# Editing a minibinder against a winged helix protein from Actinomycetes

The target was a winged helix DNA-binding domain-containing protein from Actinomycetes, and the sequence used may represent just one domain of it.

Target sequence: MPPSDFDPVLLDPTRLSIVSLLAGVEWAEFSWVRESVGLSPSALSKQVTTLGNHGYVEVDKGYVGKRPRTWLNLSAQGREALESHVAALQRIVDDSRQAARAHQPRPDETRRPGRPSAATDPQTDDGRTGPRDG

Starting binder, an 89-residue minibinder: SEEEEERRLERAERLVRRMREAGLSEEDIRELVLPQGPGFLAYPGEPLPRSAEEVGEFYRRFFRRMGWSEEEVEELVEAMKAIYDYLSQ

Backbone model:
Amino acid sequence: MPPSDFDPVLLDPTRLSIVSLLAGVEWAEFSWVRESVGLSPSALSKQVTTLGNHGYVEVDKGYVGKRPRTWLNLSAQGREALESHVAALQRIVDDSRQAARAHQPRPDETRRPGRPSAATDPQTDDGRTGPRDG
Amino acid sequence: SEEEEERRLERAERLVRRMREAGLSEEDIRELVLPQGPGFLAYPGEPLPRSAEEVGEFYRRFFRRMGWSEEEVEELVEAMKAIYDYLSQ
């Protein structure tokens, strides 16, 4: 298949939100993802099904105590798709703006999709839960 | 200034053209800046964006979480706001 700069699955901002959130953690609870992206359970379930059909999201079902729990994880394929999609957005923005200023090679890896935010960060140790920047 | 606004809209037109050349449909392009679902905003109950500023805040929030530098985030944000304004005309 020809390489694609854009991934139509990730153009949808809802799916982009889900995948980006999962890129920062390992195995997140369904409810945490739902609350973080602001979806109803049925809406998130449909998006997870779509993402799973594309091989981007893995689902694991189990229990915590007596309660059934569903856990979501970004697959390696999903991580690569996200990174390629984000790089394509950046390249278009850079090309249009001409801000590269004689392009300097960077020894950096591809743009990071985000760091793991640790699953049980109820408020930020480094992040923010208090007053916002503005 | 008028000159800055004109350049901003020309940039948006070029971005939209590049997206079409990459195979994106009109619907795809609109979805980048006029998302239809609550996933555009991270928290329940927040309305869908109705201004360039709200679109910008969406992208700012997302790409900061992805570890982009502040400069990179602001460049993307300004581009998406310009596309919103261009497509809203």
């Amino acid at each position: 298949m020809p390489p694609s700069d854009f991934d139509p699955v990730l153009l949808d901002p809802t799916r982009l939100s889900i995948v980006s959130l999962l890129a920062g953690v390992e195995w997140a609870e369904f409810s945490w993802v739902r609350e973080s992206v602001g979806l109803s359970p049925s809406a998130l379930s449909k998006q997870v099904t779509t993402l799973g059909n594309h091989g981007y999201v893995e689902v694991d079902k189990g229990y915590v105590g007596k309660r059934p729990r569903t856990w979501l994880n970004l697959s390696a394929q999903g991580r690569e798709a996200l990174e390629s999609h984000v790089a394509a957005l950046q390249r278009i923005v850079d090309d249009s703006r001409q801000a590269a200023r004689a392009h300097q090679p960077r020894p950096d890896e591809t743009r990071r999709p985000g760091r793991p935010s640790a699953a049980t960060d109820p408020q930020t140790d480094d992040g923010r839960t208090g007053p916002r920047d503005g | 200034s008028e000159e800055e606004e004109e350049r901003r809209l020309e940039r948006a037109e070029r971005l939209v053209r590049r997206m079409r050349e990459a195979g994106l449909s009109e619907e795809d392009i609109r979805e980048l800046v006029l998302p239809q679902g609550p996933g555009f905003l991270a928290y329940p109950g927040e309305p869908l964006p109705r201004s360039a500023e709200e679109v910008g805040e969406f992208y700012r929030r997302f790409f900061r979480r992805m570890g982009w530098s502040e400069e990179e985030v602001e460049e993307l944000v300004e581009a998406m706001k310009a596309i919103y304004d261009y497509l809203s005309q």

The site comprised the target's N-terminal loop, the helix following it (through Leu21), and a later helical stretch from Leu82 to Ala100. All structures and binding effects described here were computed, and none was measured. Each variant was made from, and compared with, the best design so far, called the parent sequence.

## Phe62Val

Phe62Val, in the binder's third helix, greatly increased predicted affinity. The starting design had no reliable docked position, whereas the variant settled with Val62 against the target's Leu16 and Ser17. The phenyl ring may have been too bulky to let this helix approach the target. This variant became the parent sequence.

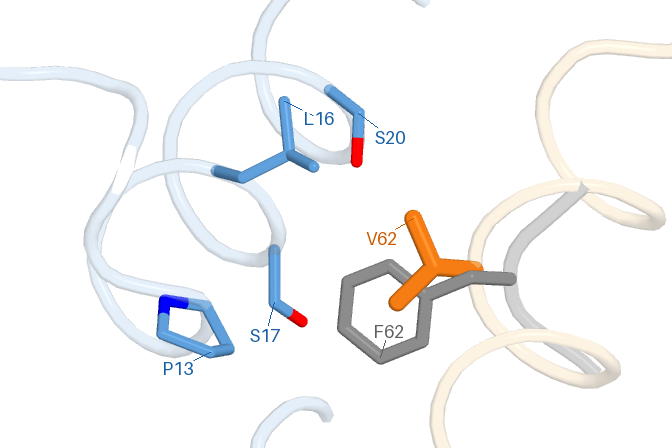
Phe62Val near the target's Pro13, Leu16, Ser17 and Ser20, with the old side chain in gray, the new one in orange and target residues in blue. The close-ups each come from a single predicted structure, whose polar contacts are dashed; the text counts only contacts that most of the models share.

## Glu13Arg

With Glu13Arg in the first helix, the design ranked about level with the parent sequence. Neither side chain made lasting contact with the target, which probably explains why reversing the charge mattered so little. Glu13 was retained.

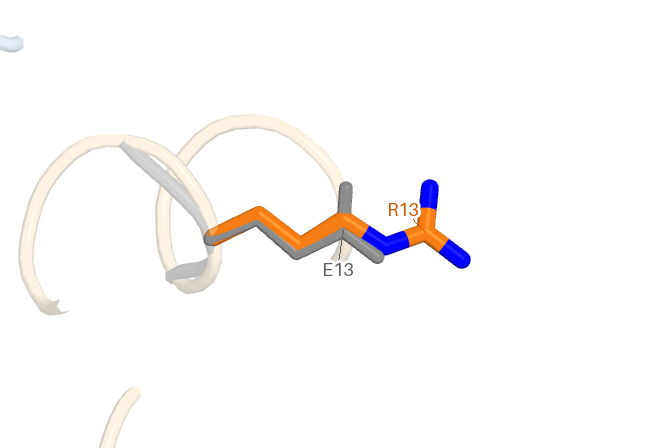
Glu13Arg, with the old binder overlaid on the new pose and no target residue near enough to draw.

## Ala22Ser and Glu71Ser

Together, Ala22Ser in the first helix and Glu71Ser in the fourth left predicted affinity essentially unchanged. Serine, nearly as small as alanine, still rested against the target's Phe6, and position 71 had no persistent partner before or after. The binder shifted and its Gly39 backbone gained a hydrogen bond to the target's Thr14, but neither edit was kept.

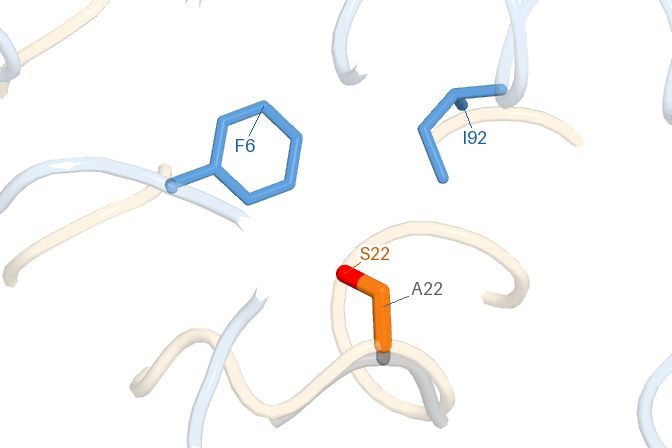
Ala22Ser near the target's Phe6 and Ile92, with the old binder overlaid on the new pose.

## Glu31His and Phe58Asn

The variant carrying Glu31His in the second helix and Phe58Asn in the third scored far below the parent sequence and was dropped. It no longer docked convincingly. Glu31 had lain against the target's like-charged Asp12, while Phe58 had covered Pro13 and Ser17. Trading that aromatic surface for a small polar amide was a plausible cause, though the edits were not tested separately.

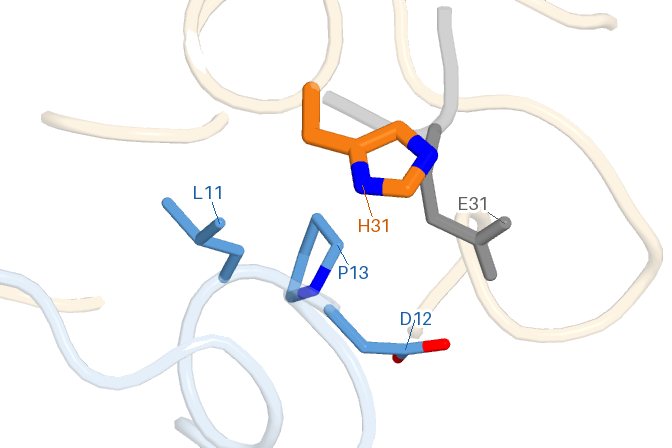
Glu31His beside the target's Leu11, Asp12 and Pro13.

## Leu24His and Glu72Asp

Combining Leu24His, in the loop after the first helix, with Glu72Asp in the fourth made the modelled interaction much weaker. No dependable pose remained. Leu24 had nestled against the target's Phe6 and Leu11, hydrophobic partners less suited to a polar ring, whereas Glu72 had made no regular contact. Suspicion therefore fell on position 24, without proof, and the parent sequence stood.

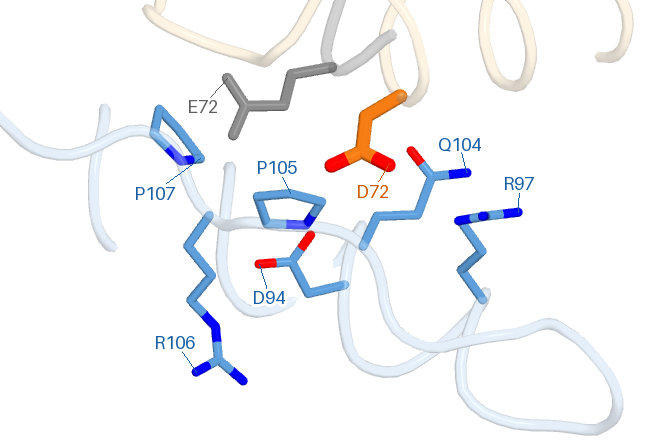
Glu72Asp with the target's Asp94, Arg97 and Gln104 to Pro107, the variant overlaid on the earlier design's pose.

## Glu75Arg

Glu75Arg, in the fourth helix, ranked far lower than the parent sequence. Glu75 had lain against the target's Arg97 and formed a salt bridge with it. Arginine removed the acidic partner and would have brought positive charges together, which likely explains why the binder's placement became uncertain. The edit was discarded.

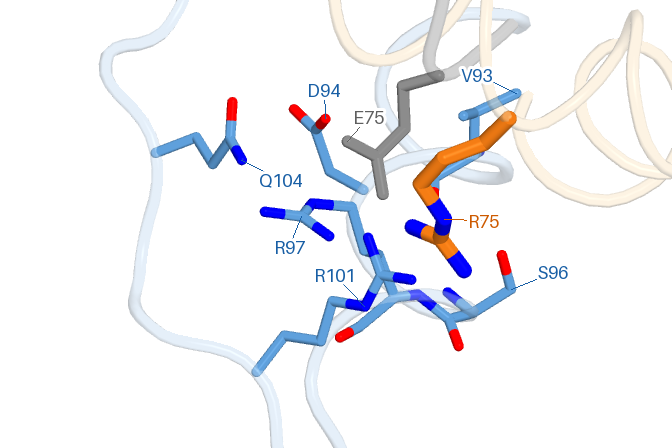
Glu75Arg near the target's Val93, Asp94, Arg97 and Arg101, the variant overlaid on the earlier design's pose.

## Trp68Leu

The modelled interaction got stronger with Trp68Leu, in the loop before the fourth helix. Tryptophan had pressed against the target's Val86 and Gln90, which leucine only grazed. As the binder shifted, its Arg14, Leu15 and Arg65 gained packing against the target's Ala100, Val93 and Ser20, respectively, while Glu31 lost packing with Asp12 and Met66 with Ser20. Removing the large ring perhaps allowed a better overall fit. Leu68 was carried forward.

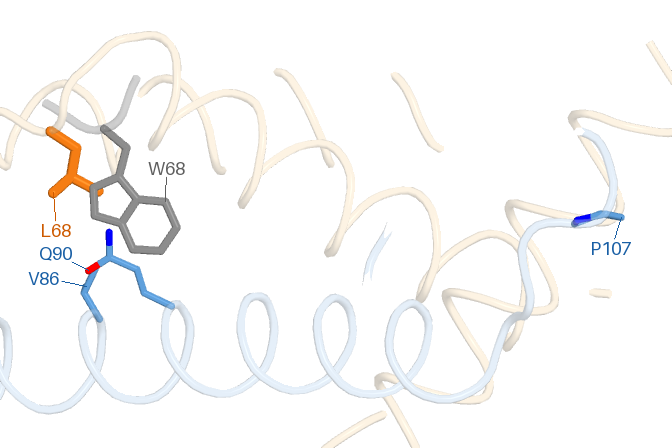
Trp68Leu with the target's Val86, Gln90 and Pro107.

## Leu24Gln and Val62Leu

Pairing the loop edit Leu24Gln with Val62Leu in the third helix sharply decreased predicted affinity. Gln24 kept the target's Phe6 and hydrogen-bonded to Ser4, but let go of Leu11. Leu62 reached Ser20 in addition to Leu16 and Ser17.

In the shifted pose, the binder's Met19 met the target's Phe6, but Ala22 left it, Pro35 left Pro13, and Arg65 lost its hydrogen bond to the Ser17 backbone. Either polarity at 24 or bulk at 62 could have been responsible, and both fitted earlier results. Neither edit was adopted.

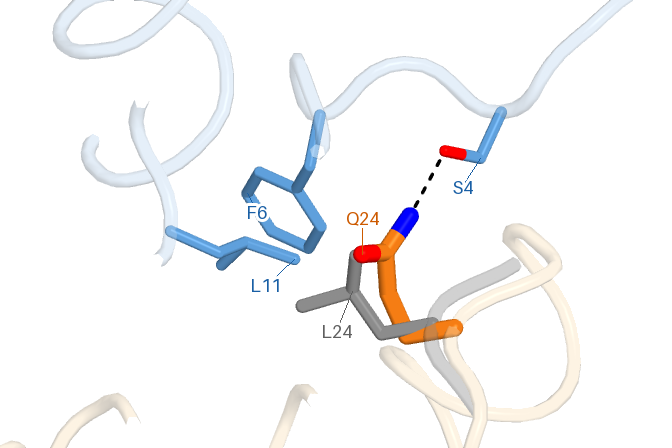
Leu24Gln beside the target's Ser4, Phe6 and Leu11.

## Ala12Gly and Glu31Gln

With Ala12Gly in the first helix and Glu31Gln in the second, the variant scored above the parent sequence and replaced it. Position 12 had no sustained target contact either way. Glu31 had held a negative charge near the target's Asp12, whereas the similarly sized, neutral Gln31 lay against both Leu11 and Asp12. The pose moved, costing the binder's Arg65 a hydrogen bond to Ser17, though its bond to that residue's backbone was present afterwards. Relief of repulsion was the likeliest explanation, but a contribution from Gly12 could not be excluded.

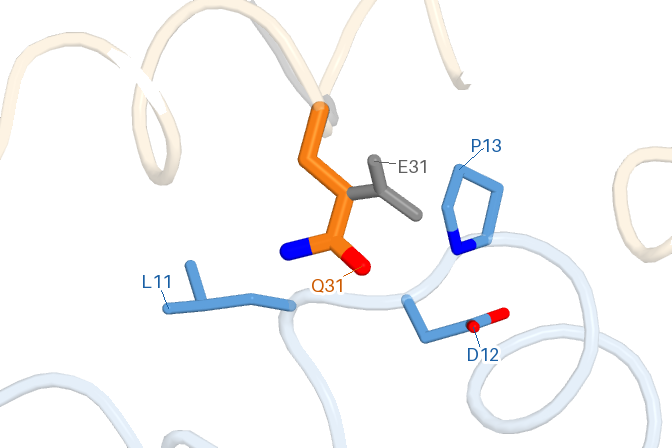
Glu31Gln beside the target's Leu11, Asp12 and Pro13.

## Asp28Val and Pro35Val

Asp28Val in the second helix and Pro35Val in the following loop together ranked much lower. Val28 touched the target's Leu11 as aspartate had, but Val35 only brushed Pro13, on which proline had rested. The binder moved, and its Arg18, Leu24 and Gln31 lost packing with Ile92, Leu11 and Asp12, respectively. Proline's rigidity may have shaped the loop, although the pairing left the cause open. Both edits were set aside.

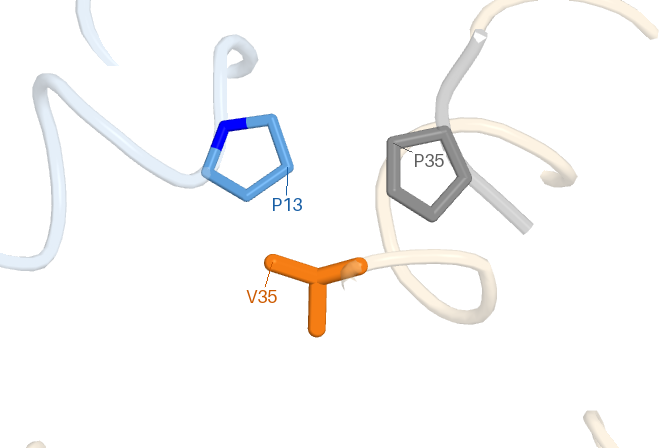
Pro35Val beside the target's Pro13, with the old binder overlaid on the new pose.

## Glu75Leu

Predicted affinity decreased steeply with Glu75Leu, and the complex lost its defined arrangement. In the parent sequence, this fourth-helix glutamate lay on the target's Val93 and paired with Arg97, despite the nearby negative charge of Asp94. Leucine might have suited Val93 and avoided that repulsion, but it could not form the salt bridge, which apparently mattered more. Glu75 stayed.

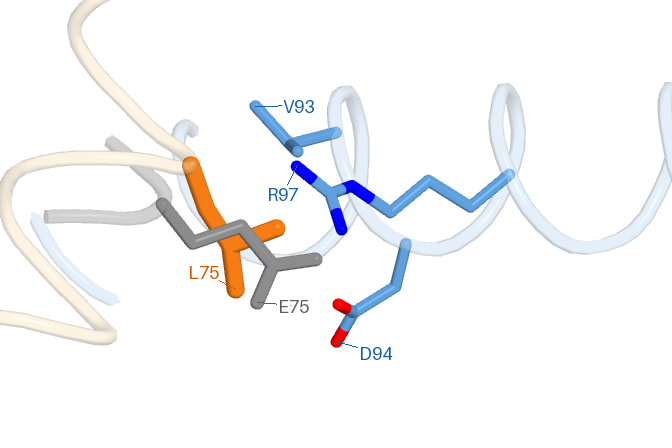
Glu75Leu near the target's Val93, Asp94 and Arg97.

## Gln31Met and Arg65Phe

Gln31Met in the second helix, together with Arg65Phe in the third, weakened the modelled interaction. The pose shifted, yet Met31 preserved contact with the target's Leu11 and Asp12, and Phe65 with Ser20 and Leu21. Missing were the hydrogen bonds from Arg65 to Ser20 and the Ser17 backbone, which a phenyl ring cannot supply. Their loss may have explained the decline, though methionine could have contributed. The parent sequence was kept.

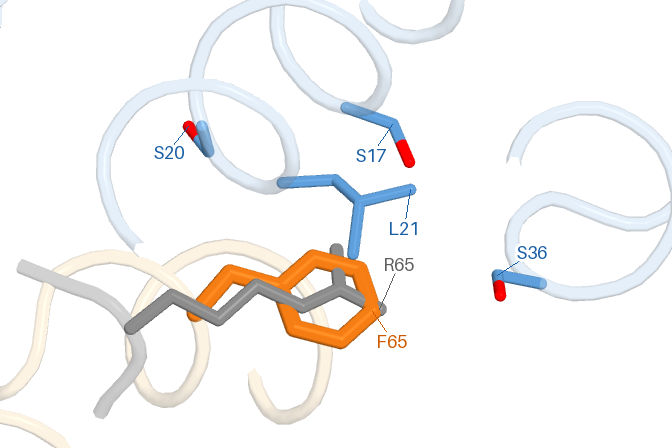
Arg65Phe near the target's Ser17, Ser20, Leu21 and Ser36.

## Glu75Val

The Glu75Val variant scored far below the parent sequence and was rejected. Valine offered the target's Arg97 no charge to pair with, and the binder could not be placed reliably. Arginine, leucine and valine had now all cost the pose, pointing to the shared loss of the carboxylate more than to any particular side-chain shape.

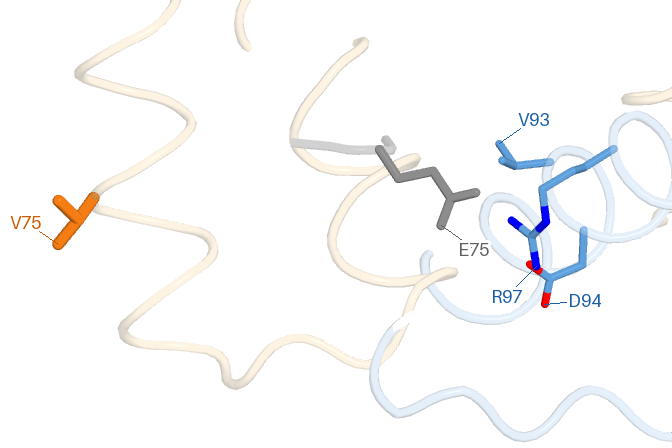
Glu75Val near the target's Val93, Asp94 and Arg97, the variant overlaid on the earlier design's pose.

## Gln31Arg and Leu76Asp

When Gln31Arg in the second helix was joined by Leu76Asp in the fourth, the modelled interaction became far weaker. Although opposite in charge to the target's Asp12, Arg31 only skimmed it, Leu11 and Pro13. Asp76 hydrogen-bonded to Gln90 but gave up leucine's packing against Leu89 and Gln90.

The binder shifted, bringing its Ala79 onto the target's Val93 and easing Glu75 away from Asp94, while Pro35 lost Pro13 and Arg65 lost its hydrogen bond to Ser20. Lost packing at either edited position could have been to blame, and neither edit was retained.

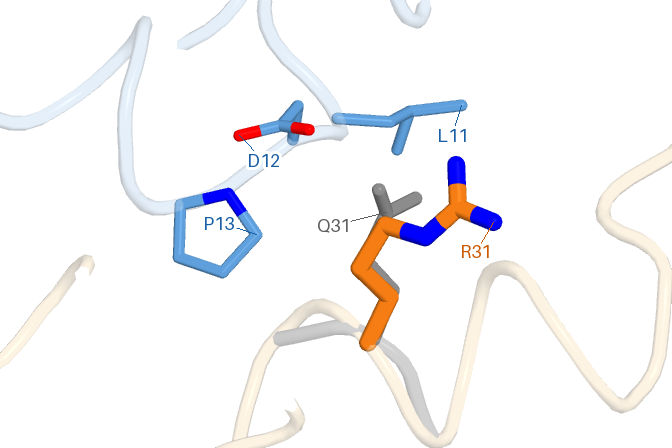
Gln31Arg beside the target's Leu11, Asp12 and Pro13.

## Arg18Gln

Arg18Gln, in the first helix, ranked roughly even with the parent sequence. Glutamine lay against the target's Ile92, Asp95 and Ser96 just as arginine had, suggesting that packing counted for more than charge here, even beside an aspartate. Arg18 remained.

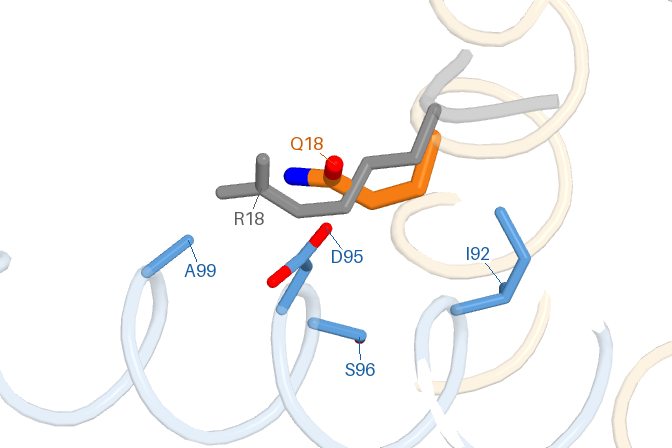
Arg18Gln near the target's Ile92, Asp95, Ser96 and Ala99.

## Arg65Ala and Glu71Ile

Arg65Ala in the third helix and Glu71Ile in the fourth decreased predicted affinity, and were not kept. Ala65 still touched the target's Ser20 but lost Leu21 and the hydrogen bonds to Ser17 and Ser20. The binder's Tyr59 also came away from Leu16. Position 71 again had no stable partner, so losing arginine was the more probable cause, consistent with the Phe65 variant.

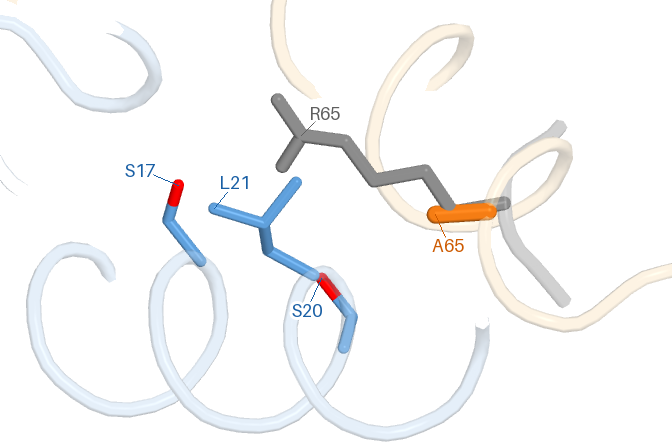
Arg65Ala near the target's Ser17, Ser20 and Leu21.

## What the target wants from a binder

The best design carried Ala12Gly, Glu31Gln, Phe62Val and Trp68Leu. It ranked far higher than the start and had a confidently predicted interface.

Its sequence: SEEEEERRLERGERLVRRMREAGLSEEDIRQLVLPQGPGFLAYPGEPLPRSAEEVGEFYRRVFRRMGLSEEEVEELVEAMKAIYDYLSQ

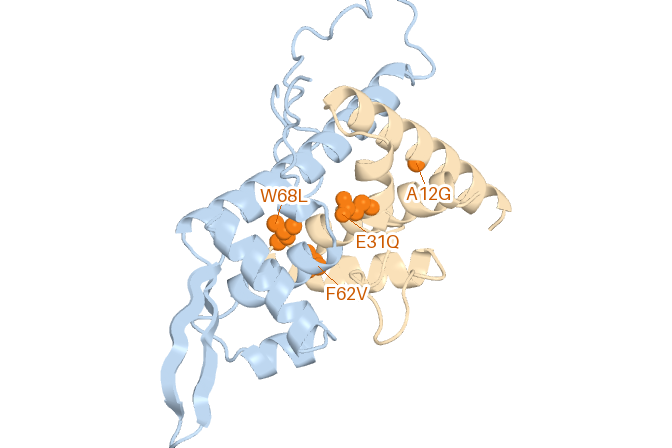
The whole final complex, with the target in pale blue, the binder in pale orange and side chains that differ from the start as orange spheres.

The predictions most clearly favored glutamate at binder position 75, facing the target's Arg97, and a compact valine at 62, against Leu16 and Ser20. They also preferred leucine to tryptophan at 68. Paired edits gave more tentative support to neutral glutamine at 31 beside Asp12, and to arginine at 65 for hydrogen bonding to Ser17 and Ser20.

Much of the remaining modelled interface was nonpolar. The binder's Leu24 covered the target's Phe6 and Leu11, its Pro35 and Phe58 met Pro13, and its Leu76 lay on Leu89 and Gln90. Its Leu15, Met19, Phe63 and Met66 lined the later helix but were never edited. Positions 13, 18 and 22 tolerated the replacements tried.

Above all, the predictions argued against removing the acid at 75 or placing bulky aromatics at 62 and 68. With less certainty, they also disfavored a negative charge beside the target's Asp12, loss of the proline at 35, and polar replacements at 24, 58 or 76.